# Tuning a minibinder against flagellar FliJ

The target was the flagellar FliJ protein from Mycoplasma todarodis.

Target sequence: MKNKANQKTMTIRRVKKLIKEKNKMNSEIIEIENKNRIASEKMELLISLRETISDELSNNMYKNTHKITKKLNVKQSKNEHAIYNTQKLIADNKNKIENKKIIIKRMETSIKQLDRELLKQWEVKKYKIANEQTIELILN

Starting minibinder: MSKFEKLLKKIEKLEDLFLSDKGERKALRLLDRLIKALEDDDSGSSDDGGSPFSEFFDLEDVDMMLNNLEKKIKRRKKKKKKKKKKKK

Computed backbone of the complex, before any changes:
């Protein structure tokens, strides 16, 4: 009796711990998704600047001085570097999210297995008590 | 008036031009993002979301982008006028 009650209590504690850890990891995913939303907004600005620099280089090729062309080429290189770094940040964050989703799925599978074990143990206990028809079962 | 304040006023002027033209939703979104980025940088923005705006864009870059957007809207309005005359 005490050993079965302790085992049920320990199983419930494990389920509660897994749910808490899953909720924390879901919150971490939301934070990373928000960072990627901001990075994507910056990416749109960076791409617009890339088009602007390209237009200035090609549309004003005969009007641009050597100094202006050199300045635009520096801006282009800086812009391309920023685009690359932002793309990498977004991709790295997507990988972090996917890894966390895999861990969450494993937690959900474990919770489901423990819930089935709690139900099986409760049903077996309930069925056994009802079949024995003891007054002690009613008092417990 | 600071360069920053002049750019914000120029953005507001361009927003009015784009609002009067039904097809310019992408440009309006870009302008809104520029305003947000400039306000965050001016106020000593947080490090949230990676590098601050000033690391990628200076005020000259923003001015170049605004001038390019203005050119695009003017070209589109010219094309609409030509299309109306041809249909008549």
């Amino acid at each position: 009796m005490k050993n079965k009650a302790n085992q049920k209590t320990m199983t419930i504690r494990r389920v509660k711990k897994l749910i808490k850890e899953k909720n924390k990891m879901n919150s971490e995913i939301i934070e990373i998704e928000n960072k990627n939303r901001i990075a994507s907004e910056k990416m749109e600005l960076l791409i617009s600047l890339r088009e602007t620099i390209s237009d200035e280089l090609s549309n004003n090729m005969y009007k641009n001085t050597h100094k202006i062309t050199k300045k635009l080429n520096v801006k282009q290189s800086k812009n391309e570097h920023a685009i690359y770094n932002t793309q990498k940040l977004i991709a790295d964050n997507k990988n972090k999210i996917e890894n966390k989703k895999i861990i969450i799925k494993r937690m959900e599978t474990s919770i489901k297995q423990l819930d089935r074990e709690l139900l099986k143990q409760w049903e077996v206990k309930k069925y056994k008590i009802a079949n024995e028809q003891t007054i002690e079962l009613i008092l417990n | 008036m600071s360069k920053f304040e002049k750019l914000l006023k120029k953005i507001e002027k361009l927003e009015d031009l784009f609002l009067s033209d039904k097809g310019e939703r992408k440009a309006l979104r870009l302008l809104d993002r520029l305003i947000k980025a400039l306000e965050d940088d001016d106020s000593g923005s947080s490090d949230d979301g990676g590098s601050p705006f000033s690391e990628f864009f200076d005020l000259e870059d923003v001015d170049m982008m605004l001038n390019n957007l203005e050119k695009k809207i003017k070209r589109r309005k010219k094309k609409k006028k030509k299309k109306k005359k041809k249909k008549k």

All structures here were predicted, and every change in binding was computed from those models rather than measured.

## The binder's loop and the start of helix 4

The first trial changed F to H at position 57, in a binder loop, where the phenylalanine lay against the target's L45, L46 and L49. The substitution was predicted to destabilize the complex severely, so the starting design remained the baseline. The variant could not be placed reliably on the target. Histidine is smaller and more polar than phenylalanine, and probably made a poor partner for three leucines.

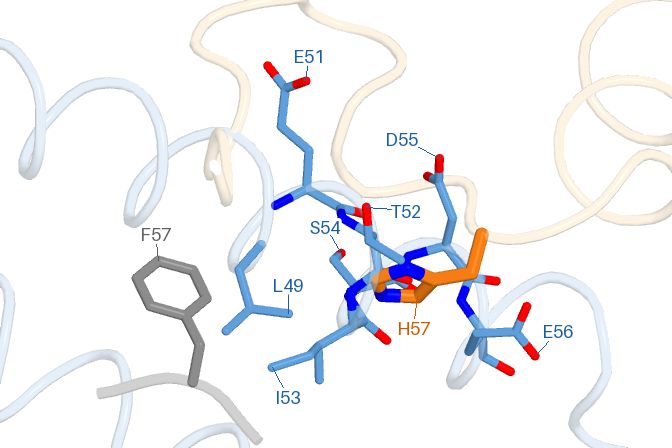
F to H at position 57, overlaid on the baseline pose near target L49, T52 and I53, with the old side chain gray, the new one orange and target residues blue. Dashes in these pictures mark polar contacts in a single prediction; the text counts only contacts that most of the models share.

Next came D to Y at position 61, in helix 4. The aspartate touched target L49 and formed a salt bridge with target K75. Tyrosine was predicted to be highly damaging, and no trustworthy binding arrangement emerged. Exchanging a small acid for a large neutral ring likely cost the charge pair and may have crowded the site.

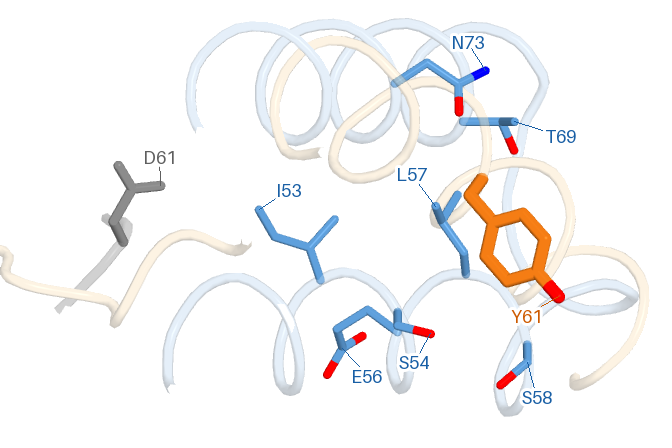
D to Y at position 61, superimposed on the baseline pose, with target I53, E56 and L57.

The third trial tried D to E at position 61, keeping the negative charge that faced target K75. This was predicted to destabilize the complex greatly, leaving the binder's placement uncertain. Glutamate is only one methylene longer than aspartate, which suggested that reach mattered here as well as charge.

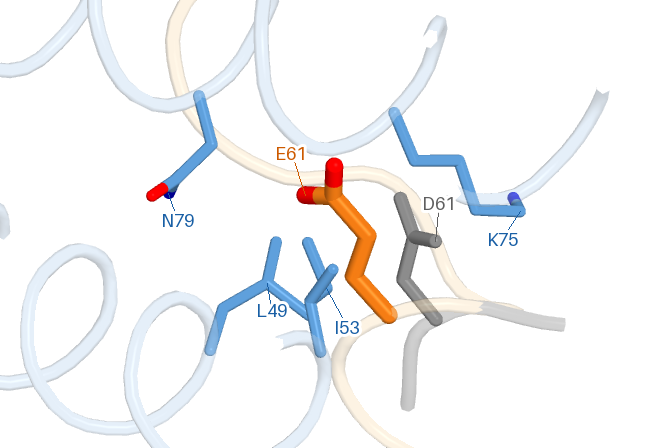
D to E at position 61, overlaid on the baseline pose beside target L49, I53 and K75.

One residue earlier, E to Q at position 60 replaced a glutamate that formed salt bridges with target K71 and K75. The substitution was predicted to be very damaging, and the model offered no dependable contacts. Glutamine has nearly the same shape without the charge, so the loss of attraction to the two lysines was the likely cause.

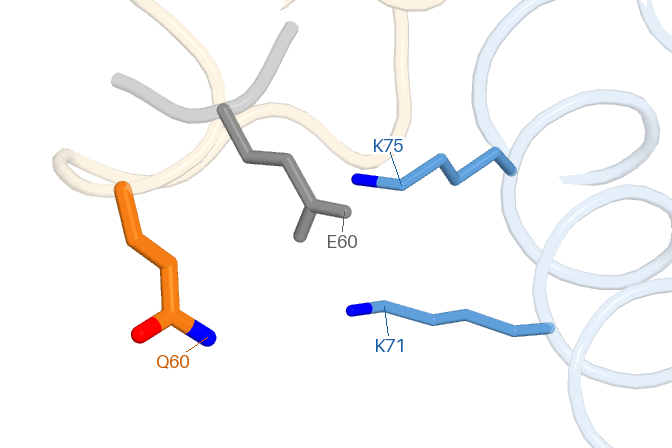
E to Q at position 60, set on the baseline pose with target K71 and K75.

The fifth trial put D to W at position 61, where the aspartate met target L49 and K75. Tryptophan was predicted to weaken the complex sharply, with no well-defined bound structure. Any hydrophobic contact it might have offered the leucine apparently could not replace a compact acid.

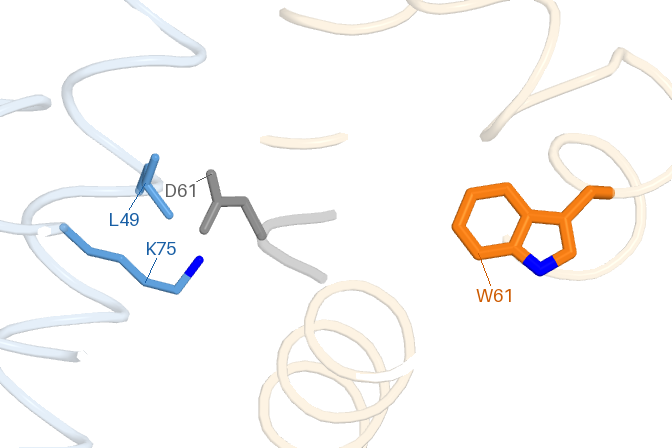
D to W at position 61, superimposed on the baseline pose next to target L49 and K75.

Then E to K at position 60 reversed the charge opposite target K71 and K75. This was predicted to be severely damaging, and the binder's position was unresolved. A lysine would be expected to repel both partners, although the glutamine result suggested that losing the negative charge was harmful enough by itself.

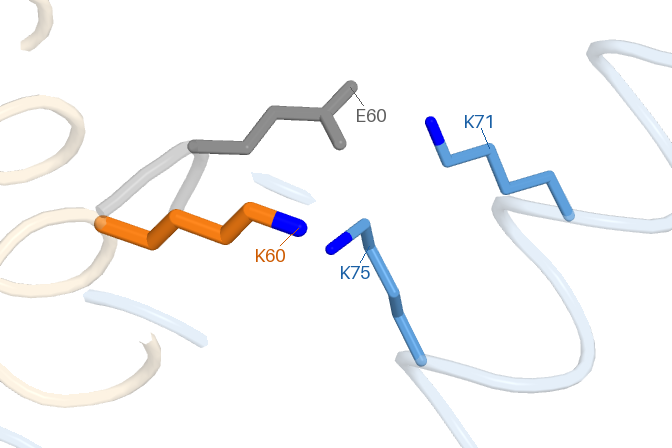
E to K at position 60, overlaid on the baseline pose with target K71 and K75.

## Helices 2 and 4, and the loop

The seventh trial combined R to K at position 29, in helix 2, with K to P at position 71, in helix 4. Binder R29 had no consistent partner on the target, and binder K71 only grazed target E56. Together the substitutions were predicted to destabilize the complex greatly, and no reliable interface was modelled. Proline tends to break helices, making it the likelier culprit, but neither change was tested alone.

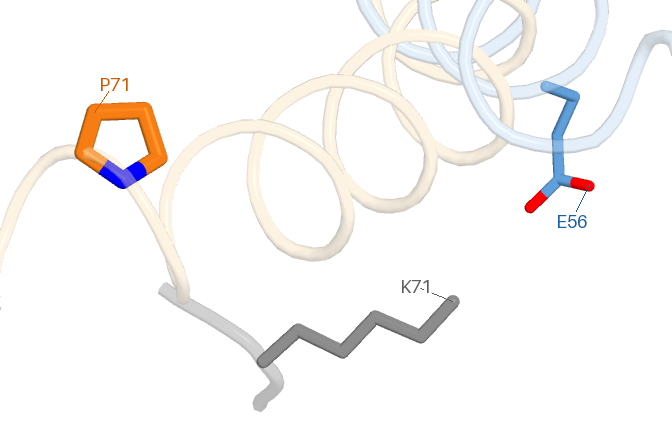
K to P at binder position 71, placed on the baseline pose near target E56.

Another pair joined D to E at position 61 with K to E at position 72. Binder D61 paired with target K75, while binder K72, farther along helix 4, brushed target E51 and D55. The combination was predicted to be highly damaging and gave no credible bound structure. Glutamate at position 72 might have repelled the nearby acids, but the substitution at position 61 had already been very costly alone.

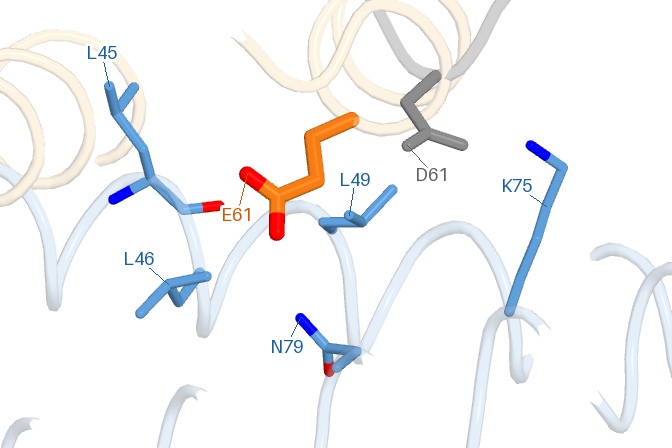
D to E at position 61, overlaid on the baseline pose among target L46, L49, K75 and N79.

The ninth trial made R to Y at position 33 and M to I at position 64. In helix 2, R33 rested on target E41 and formed a salt bridge with E44; in helix 4, M64 lay against target T52, L72 and K75. The pair was predicted to destabilize the complex severely, leaving the new contacts uncertain. Either the lost charge or the exchange of flexible methionine for a shorter, branched side chain could have been responsible.

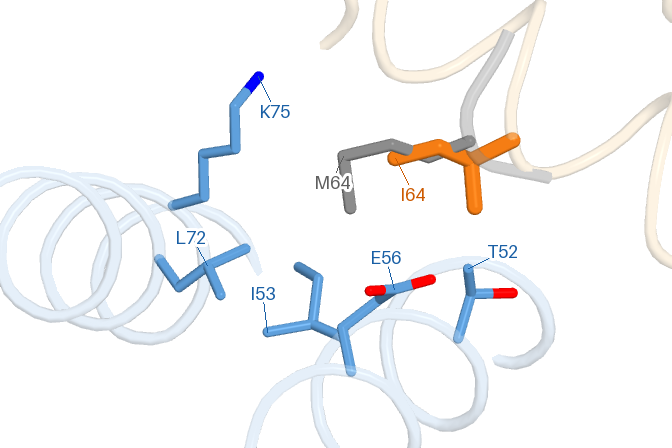
M to I at position 64, with target T52, L72 and K75.

Back in the loop, F to L at position 57 replaced the ring covering target L45, L46 and L49. Leucine was predicted to be tolerated, with about the same result as the baseline, and was not carried forward. It kept target L45 and L49 but no longer reached L46. Helix 2 contacts also shifted, with binder K26 taking over from R33 as the partner of target E44. Set beside histidine, leucine suggested that hydrophobic character mattered more here than a ring.

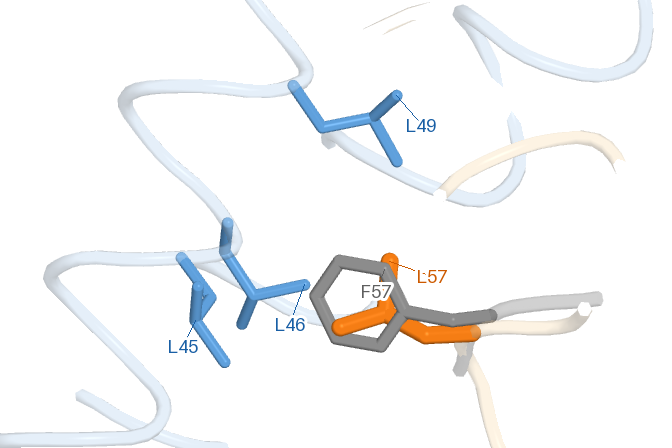
F to L at position 57, beside target L45, L46 and L49.

The next trial changed K to M at both positions 71 and 72, where the binder's lysines made only glancing contact with target E56, and with E51 and D55, respectively. This was predicted to be very damaging, and no convincing placement was found. Such faint contacts did not explain so large an effect, though longer-range attraction to the acidic patch may have mattered.

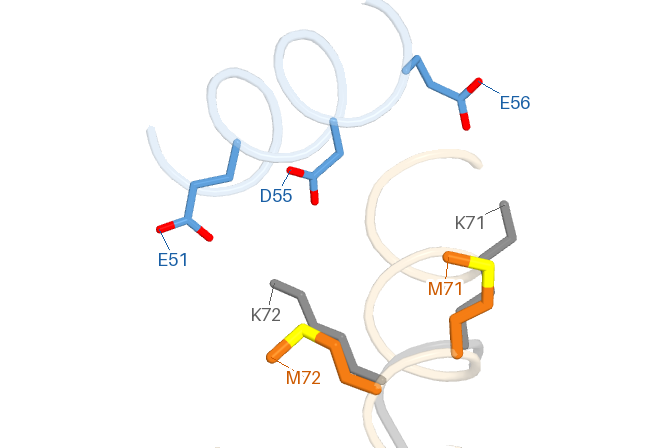
K to M at binder positions 71 and 72, superimposed on the baseline pose with target E51, D55 and E56.

## Helix 3 and the helices on either side

In helix 3, P to F at position 52 replaced a proline that only just reached target K42. The substitution was predicted to stabilize the complex, and this design became the baseline. The phenylalanine settled against K42, whose long hydrocarbon stem can support an aromatic ring; removing proline may also have steadied the helix. Elsewhere, binder K26 replaced R33 in the salt bridge to target E44, and binder L30 traded target S48 for E41 and E44. Similar shifts had accompanied leucine at position 57 without a net gain, so the local change seemed the better explanation.

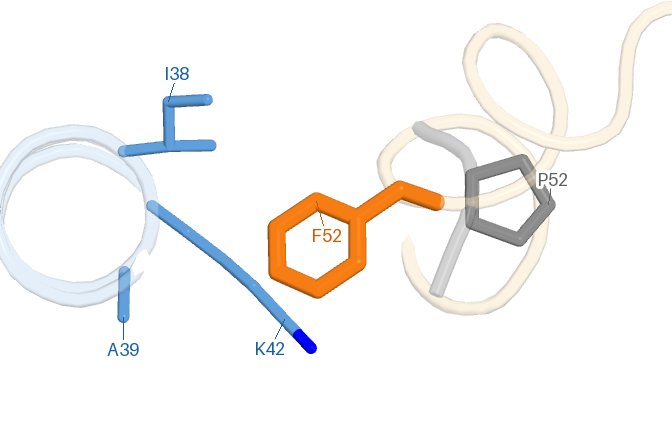
P to F at position 52, with target I38, A39 and K42.

With F52 in place, D to E at position 61 was tried again, the aspartate still contacting target L49 and K75. It was predicted to be severely damaging, and the bound arrangement was again unclear. Since glutamate, tyrosine and tryptophan had all fared badly, the site appeared to need a short acidic side chain.

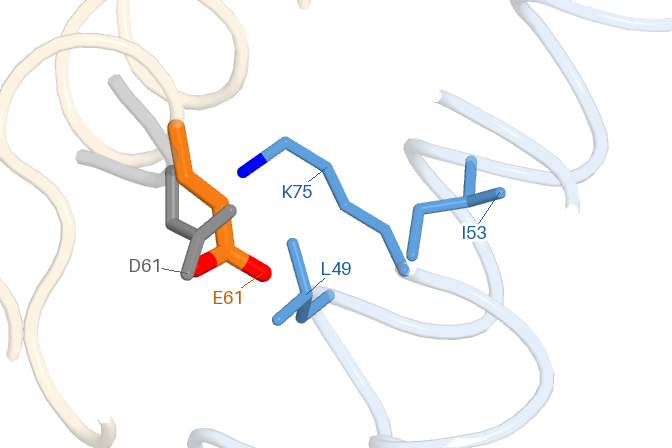
D to E at position 61, laid over the baseline pose near target L49, I53 and K75.

The fourteenth trial changed L to I at position 30, in helix 2, where leucine spanned target E41, E44 and L45. This was predicted to destabilize the complex, though less drastically than the earlier losses, and leucine stayed. Isoleucine retained only the contact with target L45. Its branch sits closer to the backbone, which probably kept it from reaching the two glutamates.

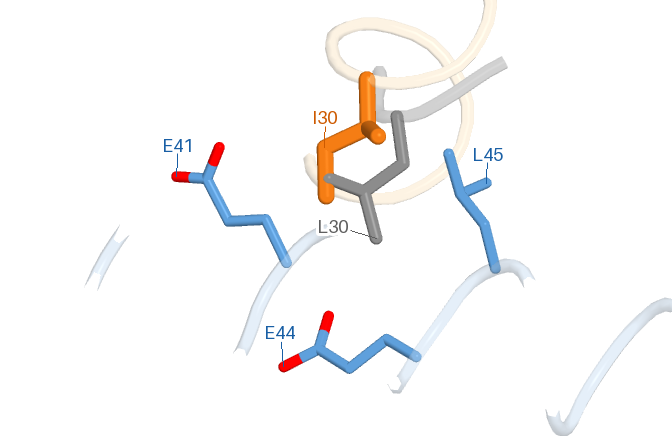
L to I at position 30, alongside target E41, E44 and L45.

## The edges of the interface

In helix 4, N to Y at position 68 replaced an asparagine that touched only target T52. Tyrosine was predicted to be advantageous and joined F52 in the baseline. It lay across target E51, T52 and D55, while binder K71 gained a salt bridge to D55 and binder L34 lost contact with target L45. The broader coverage and the added charge pair plausibly outweighed that loss.

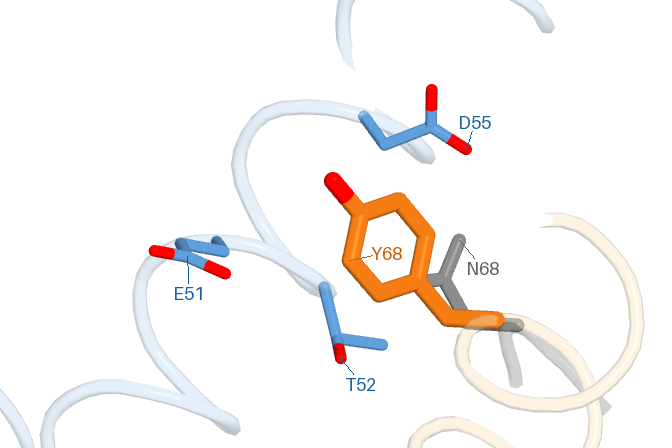
N to Y at position 68, with target E51, T52 and D55.

The sixteenth trial paired A to M at position 27, in helix 2, with G to E at position 49, in helix 3. Neither small residue had made lasting contact with the target. The pair was predicted to stabilize the complex, and both substitutions were kept. Binder M27 reached target S48, and binder E49 leaned on target I38. Binder L34 regained target L45, while F52 added contact with target A39 and a backbone hydrogen bond to K42. Longer side chains probably filled unused space, and replacing glycine may have firmed up helix 3, but the two contributions could not be separated.

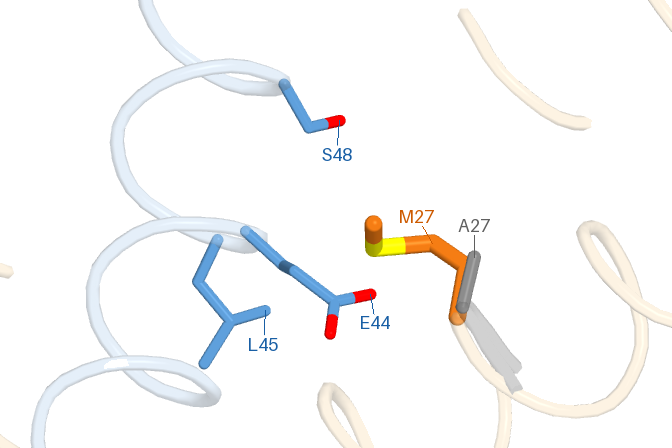
A to M at position 27, near target E44, L45 and S48.

## The whole interface

The best design carried P to F at position 52, N to Y at position 68, A to M at position 27 and G to E at position 49. It was predicted to form a far more stable complex than the starting design, with a confidently modelled interface.

Final sequence: MSKFEKLLKKIEKLEDLFLSDKGERKMLRLLDRLIKALEDDDSGSSDDEGSFFSEFFDLEDVDMMLNYLEKKIKRRKKKKKKKKKKKK

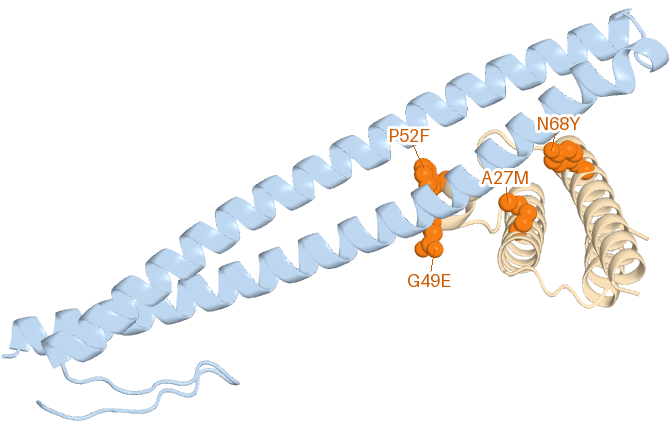
The final complex, with the target pale blue, the binder pale orange and side chains that differ from the start as orange spheres.

The predictions favored a hydrophobic center over target L45, L46 and L49, supplied by binder residues including L30, F53, F57 and M65. Position 57 accepted phenylalanine or leucine but not histidine, and position 30 preferred leucine to isoleucine. Beside this center, target K71 and K75 called for acids on the binder: a negative charge at position 60 and, among the residues tried, only aspartate at position 61.

Toward the edges, the models favored aromatic rings at binder positions 52 and 68, and methionine at 27 together with glutamate at 49. They also supported keeping binder K71 and K72 opposite target D55 and E51, along with binder R33 and M64, although that evidence came only from paired substitutions. The changes they argued against most clearly were neutralizing or reversing the charge at position 60, enlarging position 61, and putting a polar residue at position 57 against the target's leucines.